# Nanobody replacements along a helical face of TusE

An aspartate on a helix rich in aromatic residues lay at the centre of this site on the sulfurtransferase TusE homolog from Haemophilus influenzae. All structures and outcomes described here were computed, and none was tested experimentally.

Target sequence: MLNINGIEVETDKDGYLLHSQQWNEDAARAIAQLESIELTDAHWEVIYFVRDFYQEYNTSPAIRMLVKAMAEKLGADKGNSRYLQHLFPEGPAKQATKLAGLPKPAKCL

Starting nanobody: QLQLVESGGGLVQAGGSMRLSCAASRNIIGSTMGWHRQAPGKQRELVAKIVYGKPIYADSVKGRFTISRDNTKNTVYLQMNSLKVEDTAVYYCAAFILLHGEYYWGQGTQVTVSS

A model of the two together, with the target as the first chain:
């Protein structure tokens, strides 16, 4: 359970949101504070892309799948590990999944 | 496949209010959700959209219309106040899905404002 400036966010012990149906941008901002990330439009683009991916494939993307899918739909300048690592320094698939309010990836897929 | 279904349209007096709803067929909404409208003989135009949680309005409706979203119901709303005859149009819900690179559209709902 996280409470940041009056916003209560229920998470597991690793910081993953427990109720993904109630995710919103305020929950994402609260998680970003804990991840030490200043959210930009580039971050939001990836966050929503990961949410779309989850809805389509019923799983959070591993880093290689995320890179491939983003390169195909958003272009190689965004669909690469360097771009994603810059936005999410502690691990793009992990941090993007957490910020998107989605279940923890199995074995860091 | 994503489907969008509008409801809430109808006939209303000028100066009145109406609330439109748009239900999405699945749990996730793309980066942009919004409303467009098409009056007889005119091109479809943006009314309001939510981009990463931030609402954006056409100048013609700013201050009178409010867009909102309920993610738990996968529903987007358009609260229309101080309605004018010029607001008469078919109102379409739209969603842009980043993974698909495509807009998805509802069937539209008629809003008629009488003087």
């Amino acid at each position: 359970m996280l409470n940041i400036n009056g916003i209560e966010v229920e998470t597991d012990k690793d910081g993953y949101l427990l109720h993904s149906q109630q995710w919103n941008e305020d929950a994402a901002r609260a998680i970003a504070q804990l991840e030490s990330i200043e959210l930009t439009d580039a971050h939001w683009e990836v966050i929503y892309f990961v949410r779309d991916f989850y809805q389509e494939y019923n799983t959070s993307p591993a880093i290689r799948m995320l890179v491939k899918a983003m390169a195909e739909k958003l272009g190689a300048d965004k669909g690469n590990s360097r771009y994603l690592q810059h936005l999410f320094p502690e691990g793009p698939a992990k941090q993007a999944t957490k910020l998107a309010g989605l279940p923890k990836p199995a074995k860091c897929l | 496949q994503l489907q969008l279904v509008e409801s809430g349209g109808g006939l209303v007096q000028a100066g009145g209010s109406m609330r439109l709803s748009c239900a999405a067929s699945r749990n996730i909404i793309g980066s942009t959700m919004g409303w467009h409208r098409q009056a007889p003989g005119k091109q479809r135009e943006l009314v309001a959209k939510i981009v990463y949680g931030k609402p954006i309005y056409a100048d013609s409706v700013k201050g009178r219309f409010t867009i909102s979203r309920d993610n738990t119901k996968n529903t987007v709303y358009l609260q229309m106040n101080s309605l004018k005859v010029e607001d008469t149009a078919v109102y379409y819900c739209a969603a842009f899905i980043l993974l698909h690179g495509e807009y998805y559209w509802g069937q539209g709902t008629q809003v008629t404002v009488s003087s």

Numbering runs sequentially along each chain, without an antibody scheme. That aspartate, target D52, formed hydrogen bonds with the backbone of binder L98 and L99 in CDR3, whose side chains together covered target Y48, F49 and F53. In CDR2, binder Y52 rested against target W44, E45 and Y48, while framework R69 formed a salt bridge with target E25.

Each mutant was built on and compared with the reference, meaning the best design up to that point.

## Loop contacts around target D52 and E25

The CDR3 replacement I97L scored below the starting design and was dropped. Both side chains leaned on target D52, and the mutant added CDR1 contacts with target Q21 and Q55. Leucine branches farther from the backbone than isoleucine, but the contacts did not explain the loss.

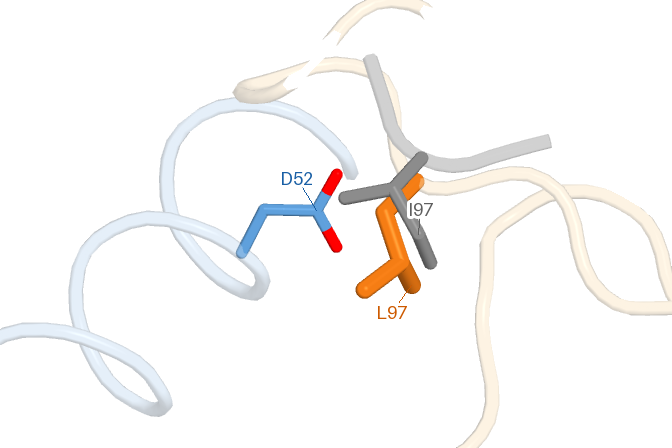
Binder I97L beside target D52, with the old side chain in gray, the new one in orange and target residues in blue. These views use one predicted model apiece and draw its polar contacts as dashes; the text goes by what most predictions agree on, which may be fewer bonds.

With N27M and G30N in CDR1, predicted binding was essentially unchanged. Both original residues had only grazed the target. Binder M27 now met target Q21 and made a backbone hydrogen bond with Q55, while the amide-bearing N30 hydrogen-bonded to target D52. These added contacts brought no net benefit, and the starting design remained the reference.

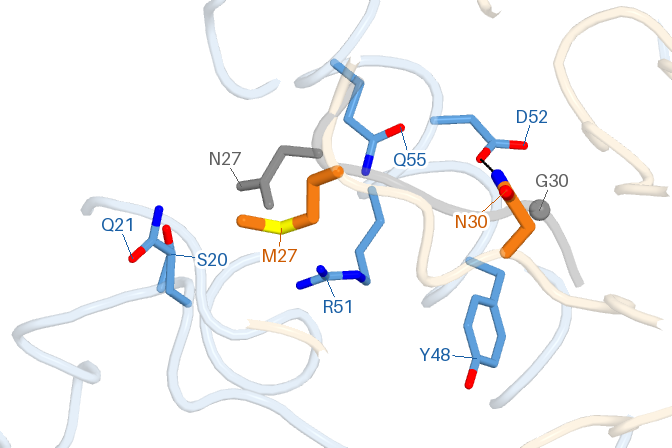
Binder N27M and G30N with target Q21, Y48, R51, D52 and Q55.

G53H, in CDR2, produced a large predicted loss and was discarded. The glycine backbone had hydrogen-bonded to target E25, whereas the mutant could not be placed reliably on the target. This spot may lack room for a ring, or may need a backbone shape that glycine adopts most easily.

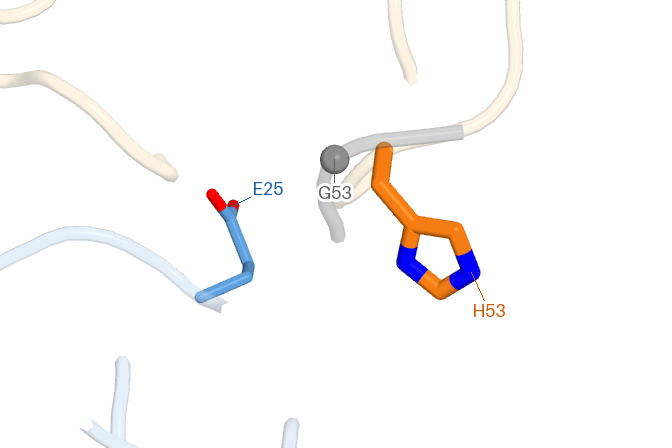
Binder G53H and target E25.

## CDR3 and the aromatic patch

For G101Q in CDR3, the predicted effect was slightly positive. Glycine had made no lasting contact, but glutamine reached target K73, and its length may have modestly extended the interface. This mutant became the reference.

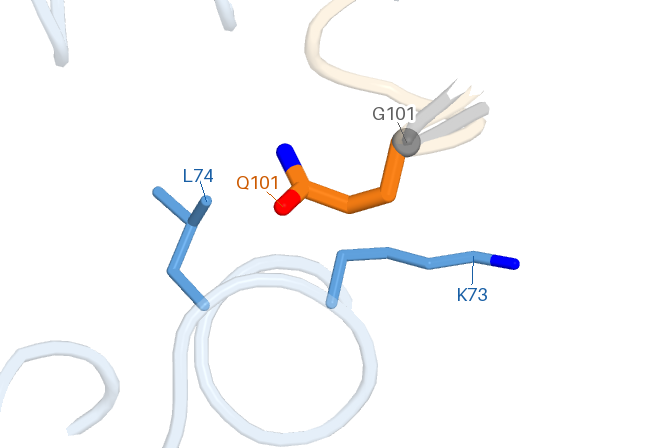
Binder G101Q near target K73 and L74.

A mutant combining G30P and T32I in CDR1 with I97S and L99F in CDR3 scored below the reference and was not kept. The nanobody shifted on the target. Proline met target Q55, binder position 32 stayed out of contact, and serine gave up isoleucine's contact with target D52. Phenylalanine reached target Y57 and K73, but its backbone hydrogen bond moved from D52 to K73. The salt bridge from binder R69 to target E25 also disappeared. No single replacement could be blamed.

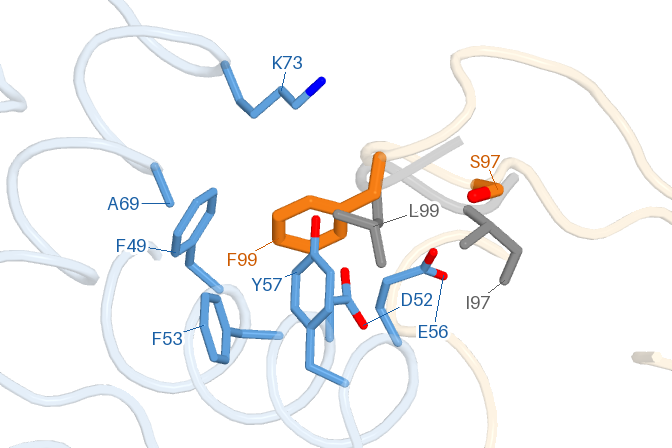
Binder L99F and I97S, with the old binder laid onto the new pose, near target F49, D52, F53, Y57 and K73.

Predicted binding was reduced by I97R in CDR3, so isoleucine stayed. Arginine preserved the contact with target D52 and added a salt bridge to it. Although the charges were complementary, burying them costs hydration and restrains a flexible side chain, which may have outweighed the attraction.

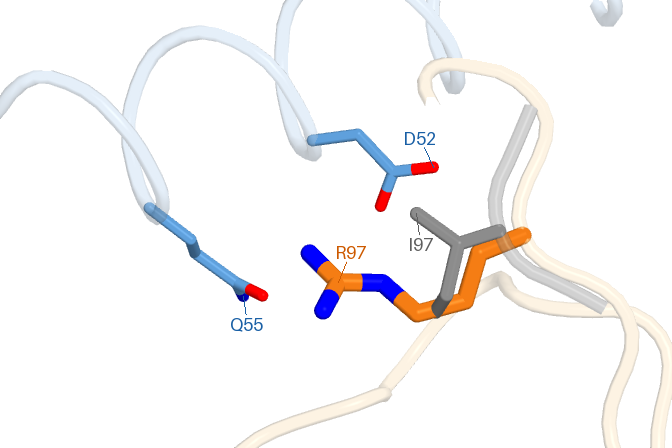
Binder I97R with target D52 and Q55.

G30V in CDR1, together with L98Y, L99H and H100K in CDR3, scored far below the reference and was set aside. No dependable binding arrangement emerged. Previously the leucines had covered the target's aromatic patch and binder H100 had hydrogen-bonded to target E56. More polar side chains could have disrupted that fit, though the individual effects were not separable.

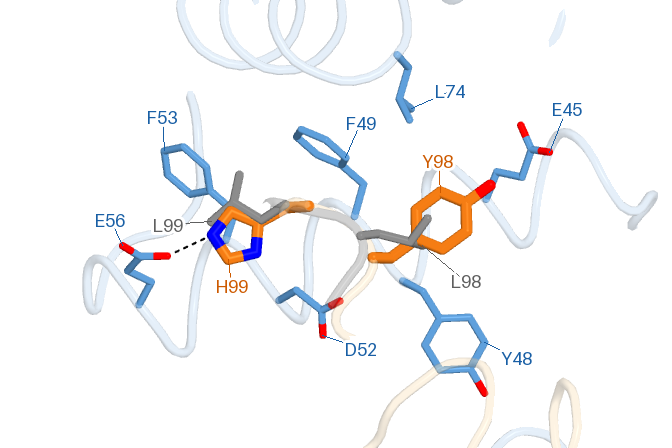
Binder L99H and L98Y with target Y48, F49, D52, F53 and E56.

Combining I28V in CDR1, K54E in CDR2, and L98V and L99F in CDR3 gave a predicted gain. Binder positions 28 and 54, formerly without stable contacts, now met target Q55 and brushed target R29, respectively, the latter with a complementary charge. Binder V98 lay against target Y48 and F49, where leucine had met E45 and Y48. The larger binder F99 extended to target Y57 and K73, and both CDR3 positions kept their backbone bonds to target D52. All four replacements were carried forward, with the credit unresolved.

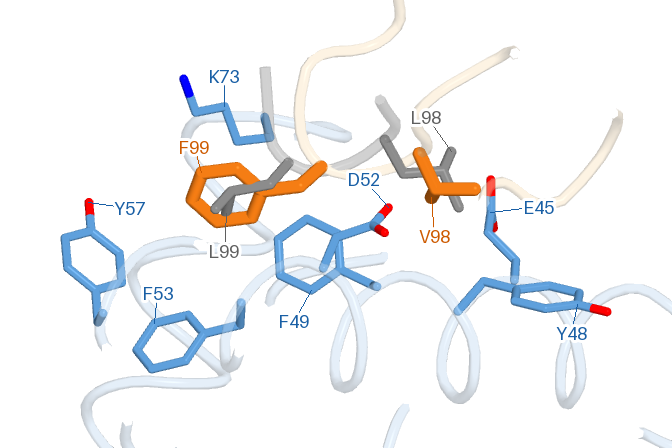
Binder L99F and L98V among target Y48, F49, D52, F53, Y57 and K73.

## The target helix from Y48 to Y57

S31A in CDR1 slightly improved predicted binding and joined the reference. Serine had rested against target Y48, which alanine touched more lightly. Removing a hydroxyl beside an aromatic ring may have lowered the cost of shedding water there.

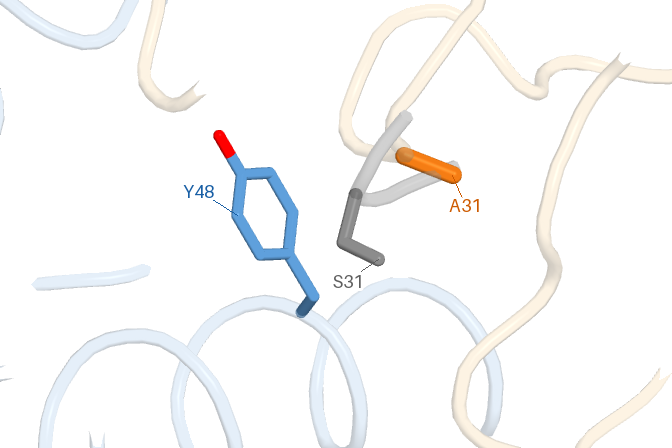
Binder S31A next to target Y48.

In this updated background, the predicted effect of I97R in CDR3 was negative, and the reference stood. Where isoleucine had simply touched target D52, arginine formed salt bridges with D52 and E56 and a hydrogen bond with Q55. Elsewhere, binder Y52 lost its hydrogen bond to target D41. A richer polar network thus did not guarantee a better prediction.

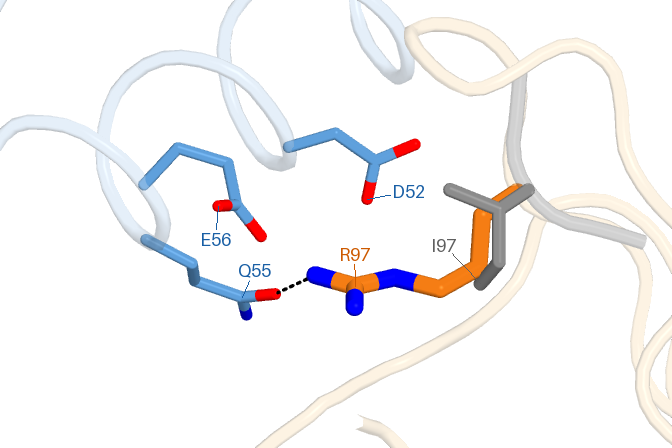
Binder I97R alongside target D52, Q55 and E56.

The CDR3 reversion F99L scored about level with the reference, which retained phenylalanine. Leucine no longer reached target Y57 or K73, but kept the contacts with F49, F53 and E56 and the backbone bond to D52. The ring's extra reach therefore seemed dispensable in this background.

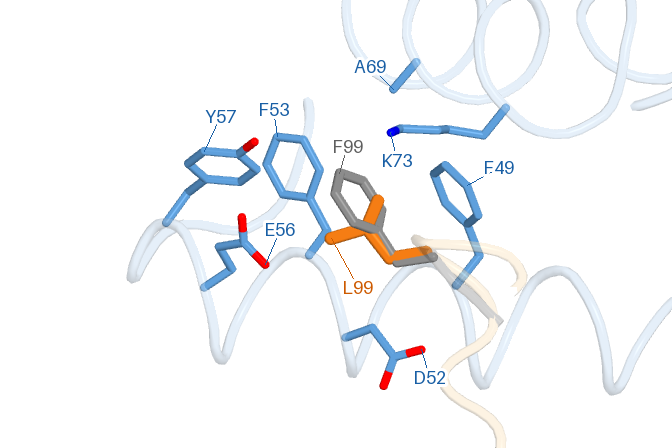
Binder F99L with target F49, D52, F53, E56, Y57 and K73.

E54K in CDR2, with V98I, F99L and Q101G in CDR3, led to a predicted loss and was not adopted. The charge reversal removed a salt bridge to target R29, along with a close approach to the like-charged target D26. Glycine lost glutamine's contact with target L74, which isoleucine picked up. Since F99L alone had been neutral, the other replacements or their combination were the likelier cause.

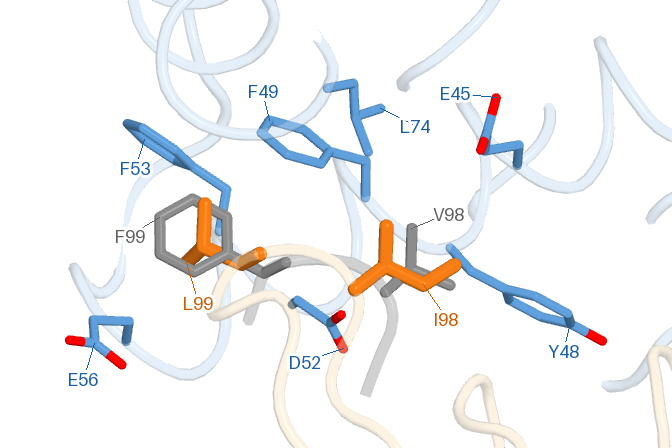
Binder F99L and V98I near target Y48, F49, D52, F53 and L74.

Pairing G30P in CDR1 with I97R in CDR3 improved predicted binding, and both entered the reference. Proline, like glycine before it, only skimmed target Y48. Arginine added a salt bridge to target D52, binder H100 also settled against that aspartate, and binder G53 regained its backbone bond to target E25.

I97R alone had scored below the same reference, so proline made the difference when arginine was present. Its ring may have restricted CDR1 to a compatible shape, although proline was never tested alone.

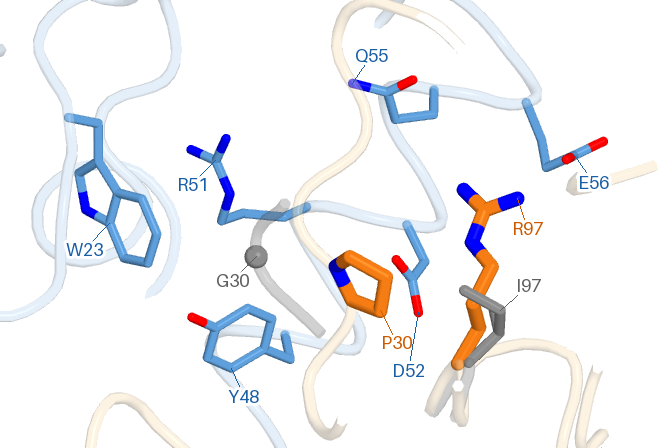
Binder I97R and G30P with target W23, Y48, R51, D52, Q55 and E56.

## The surface formed by target E45, Y48 and F49

V98L in CDR3 scored below the reference, so valine was retained. Both residues contacted target E45, Y48 and F49 and made the backbone bond to D52, and the mutant even gained contacts elsewhere. With the partners unchanged, the difference may have come from valine's compact shape or its backbone preferences.

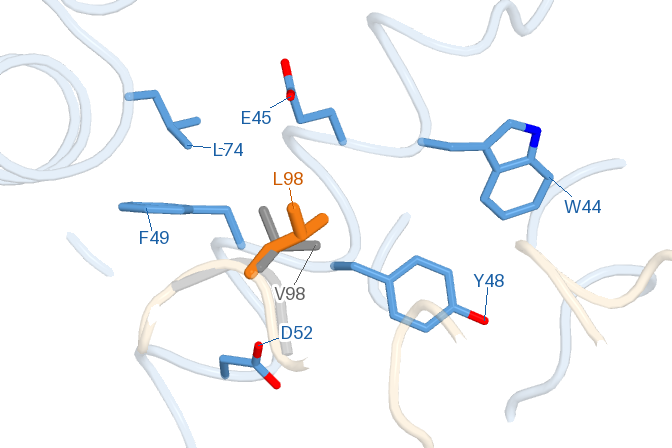
Binder V98L among target W44, E45, Y48, F49, D52 and L74.

For V28S in CDR1 with V98W in CDR3, the predicted effect was strongly negative, and neither was kept. Serine met target Q55 more fully than valine had. Tryptophan stayed against target E45 and Y48 but lost F49 and the backbone bond to D52. Its bulk plausibly displaced the loop, though a contribution from V28S could not be excluded.

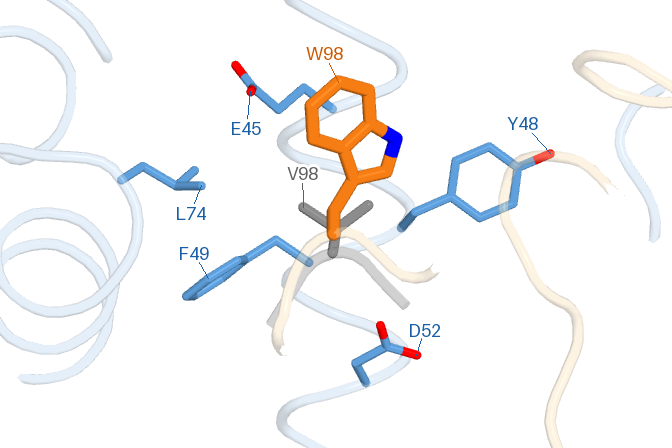
Binder V98W with target E45, Y48, F49, D52 and L74.

The CDR3 pair V98Y and Q101I sharply reduced predicted binding, leaving the reference in place. Tyrosine preserved the backbone bond to target D52 but lost valine's contact with Y48. Isoleucine only grazed target K73 and L74, whereas glutamine had rested on L74. Crowding by the ring was a possible cause, but the two replacements were not tested apart.

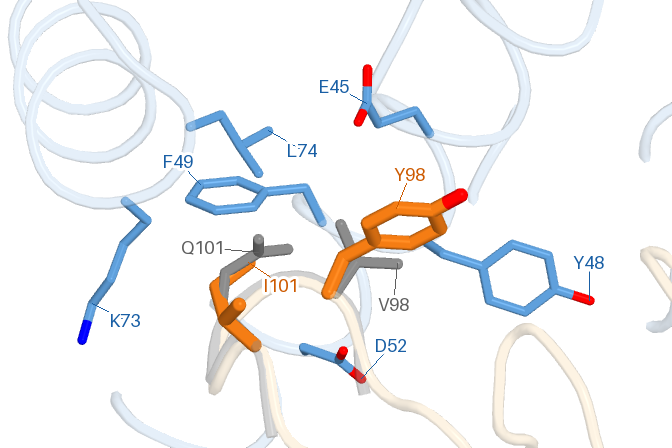
Binder V98Y and Q101I near target E45, Y48, F49, D52, K73 and L74.

V28T in CDR1 and V98H in CDR3 together brought a large predicted loss and were dropped. Threonine firmed up the contact with target Q55, and histidine kept all of valine's partners. Nearby, however, binder H100 no longer lay against target D52 and E56. A larger, more polar side chain at binder position 98 may have disturbed the rest of the loop, although V28T could also have mattered.

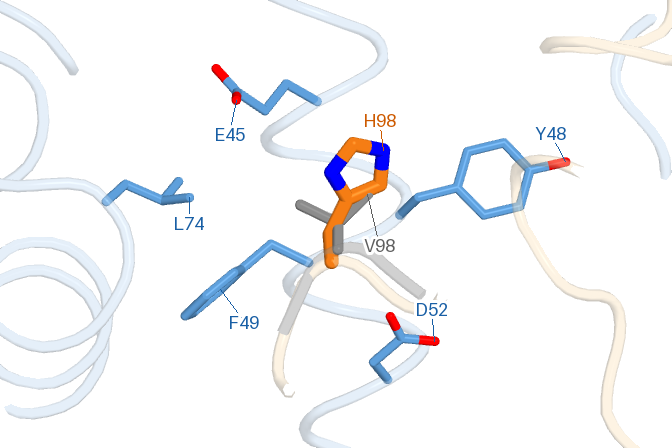
Binder V98H beside target E45, Y48, F49, D52 and L74.

## The interface as a whole

The best design carried I28V, G30P, S31A, K54E, I97R, L98V, L99F and G101Q. It scored far above the starting nanobody, and its interface was predicted with confidence.

Final sequence: QLQLVESGGGLVQAGGSMRLSCAASRNVIPATMGWHRQAPGKQRELVAKIVYGEPIYADSVKGRFTISRDNTKNTVYLQMNSLKVEDTAVYYCAAFRVFHQEYYWGQGTQVTVSS

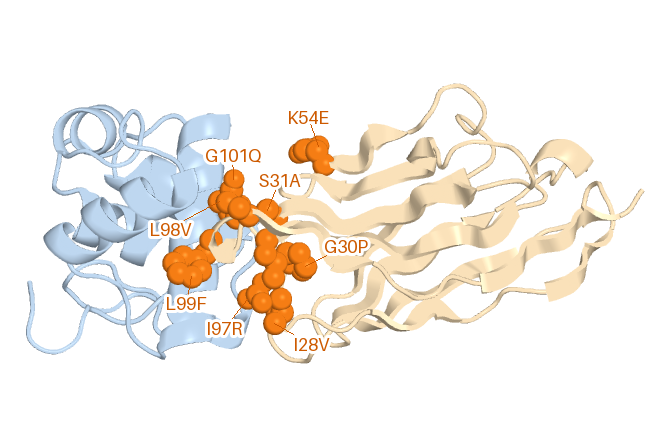
The final complex, with the target in pale blue, the binder in pale orange and side chains that differ from the start as orange spheres.

The predictions favored a CDR3 whose backbone at positions 98 and 99 bonded to target D52 while its side chains covered target Y48, F49 and F53. Compact, hydrophobic valine suited binder position 98, and either leucine or phenylalanine served at 99. Beside them, binder H100 hydrogen-bonded to target E56, and glutamine at 101 gave a slight benefit near target K73 and L74. Arginine at binder position 97 paired with target D52 but was favored only alongside binder P30.

Outside CDR3, the favored binder kept the aromatic Y52 against target W44 and Y48, with a small alanine at binder position 31 nearby. Binder G53 and R69 engaged target E25, and the acidic binder E54 paired with target R29, though its contribution was never isolated.

The predictions argued against histidine at binder position 53 and against larger side chains at 98, where every mutant bearing a ring scored far below its reference. They also gave no support to adding contacts or salt bridges without regard to the neighboring loops.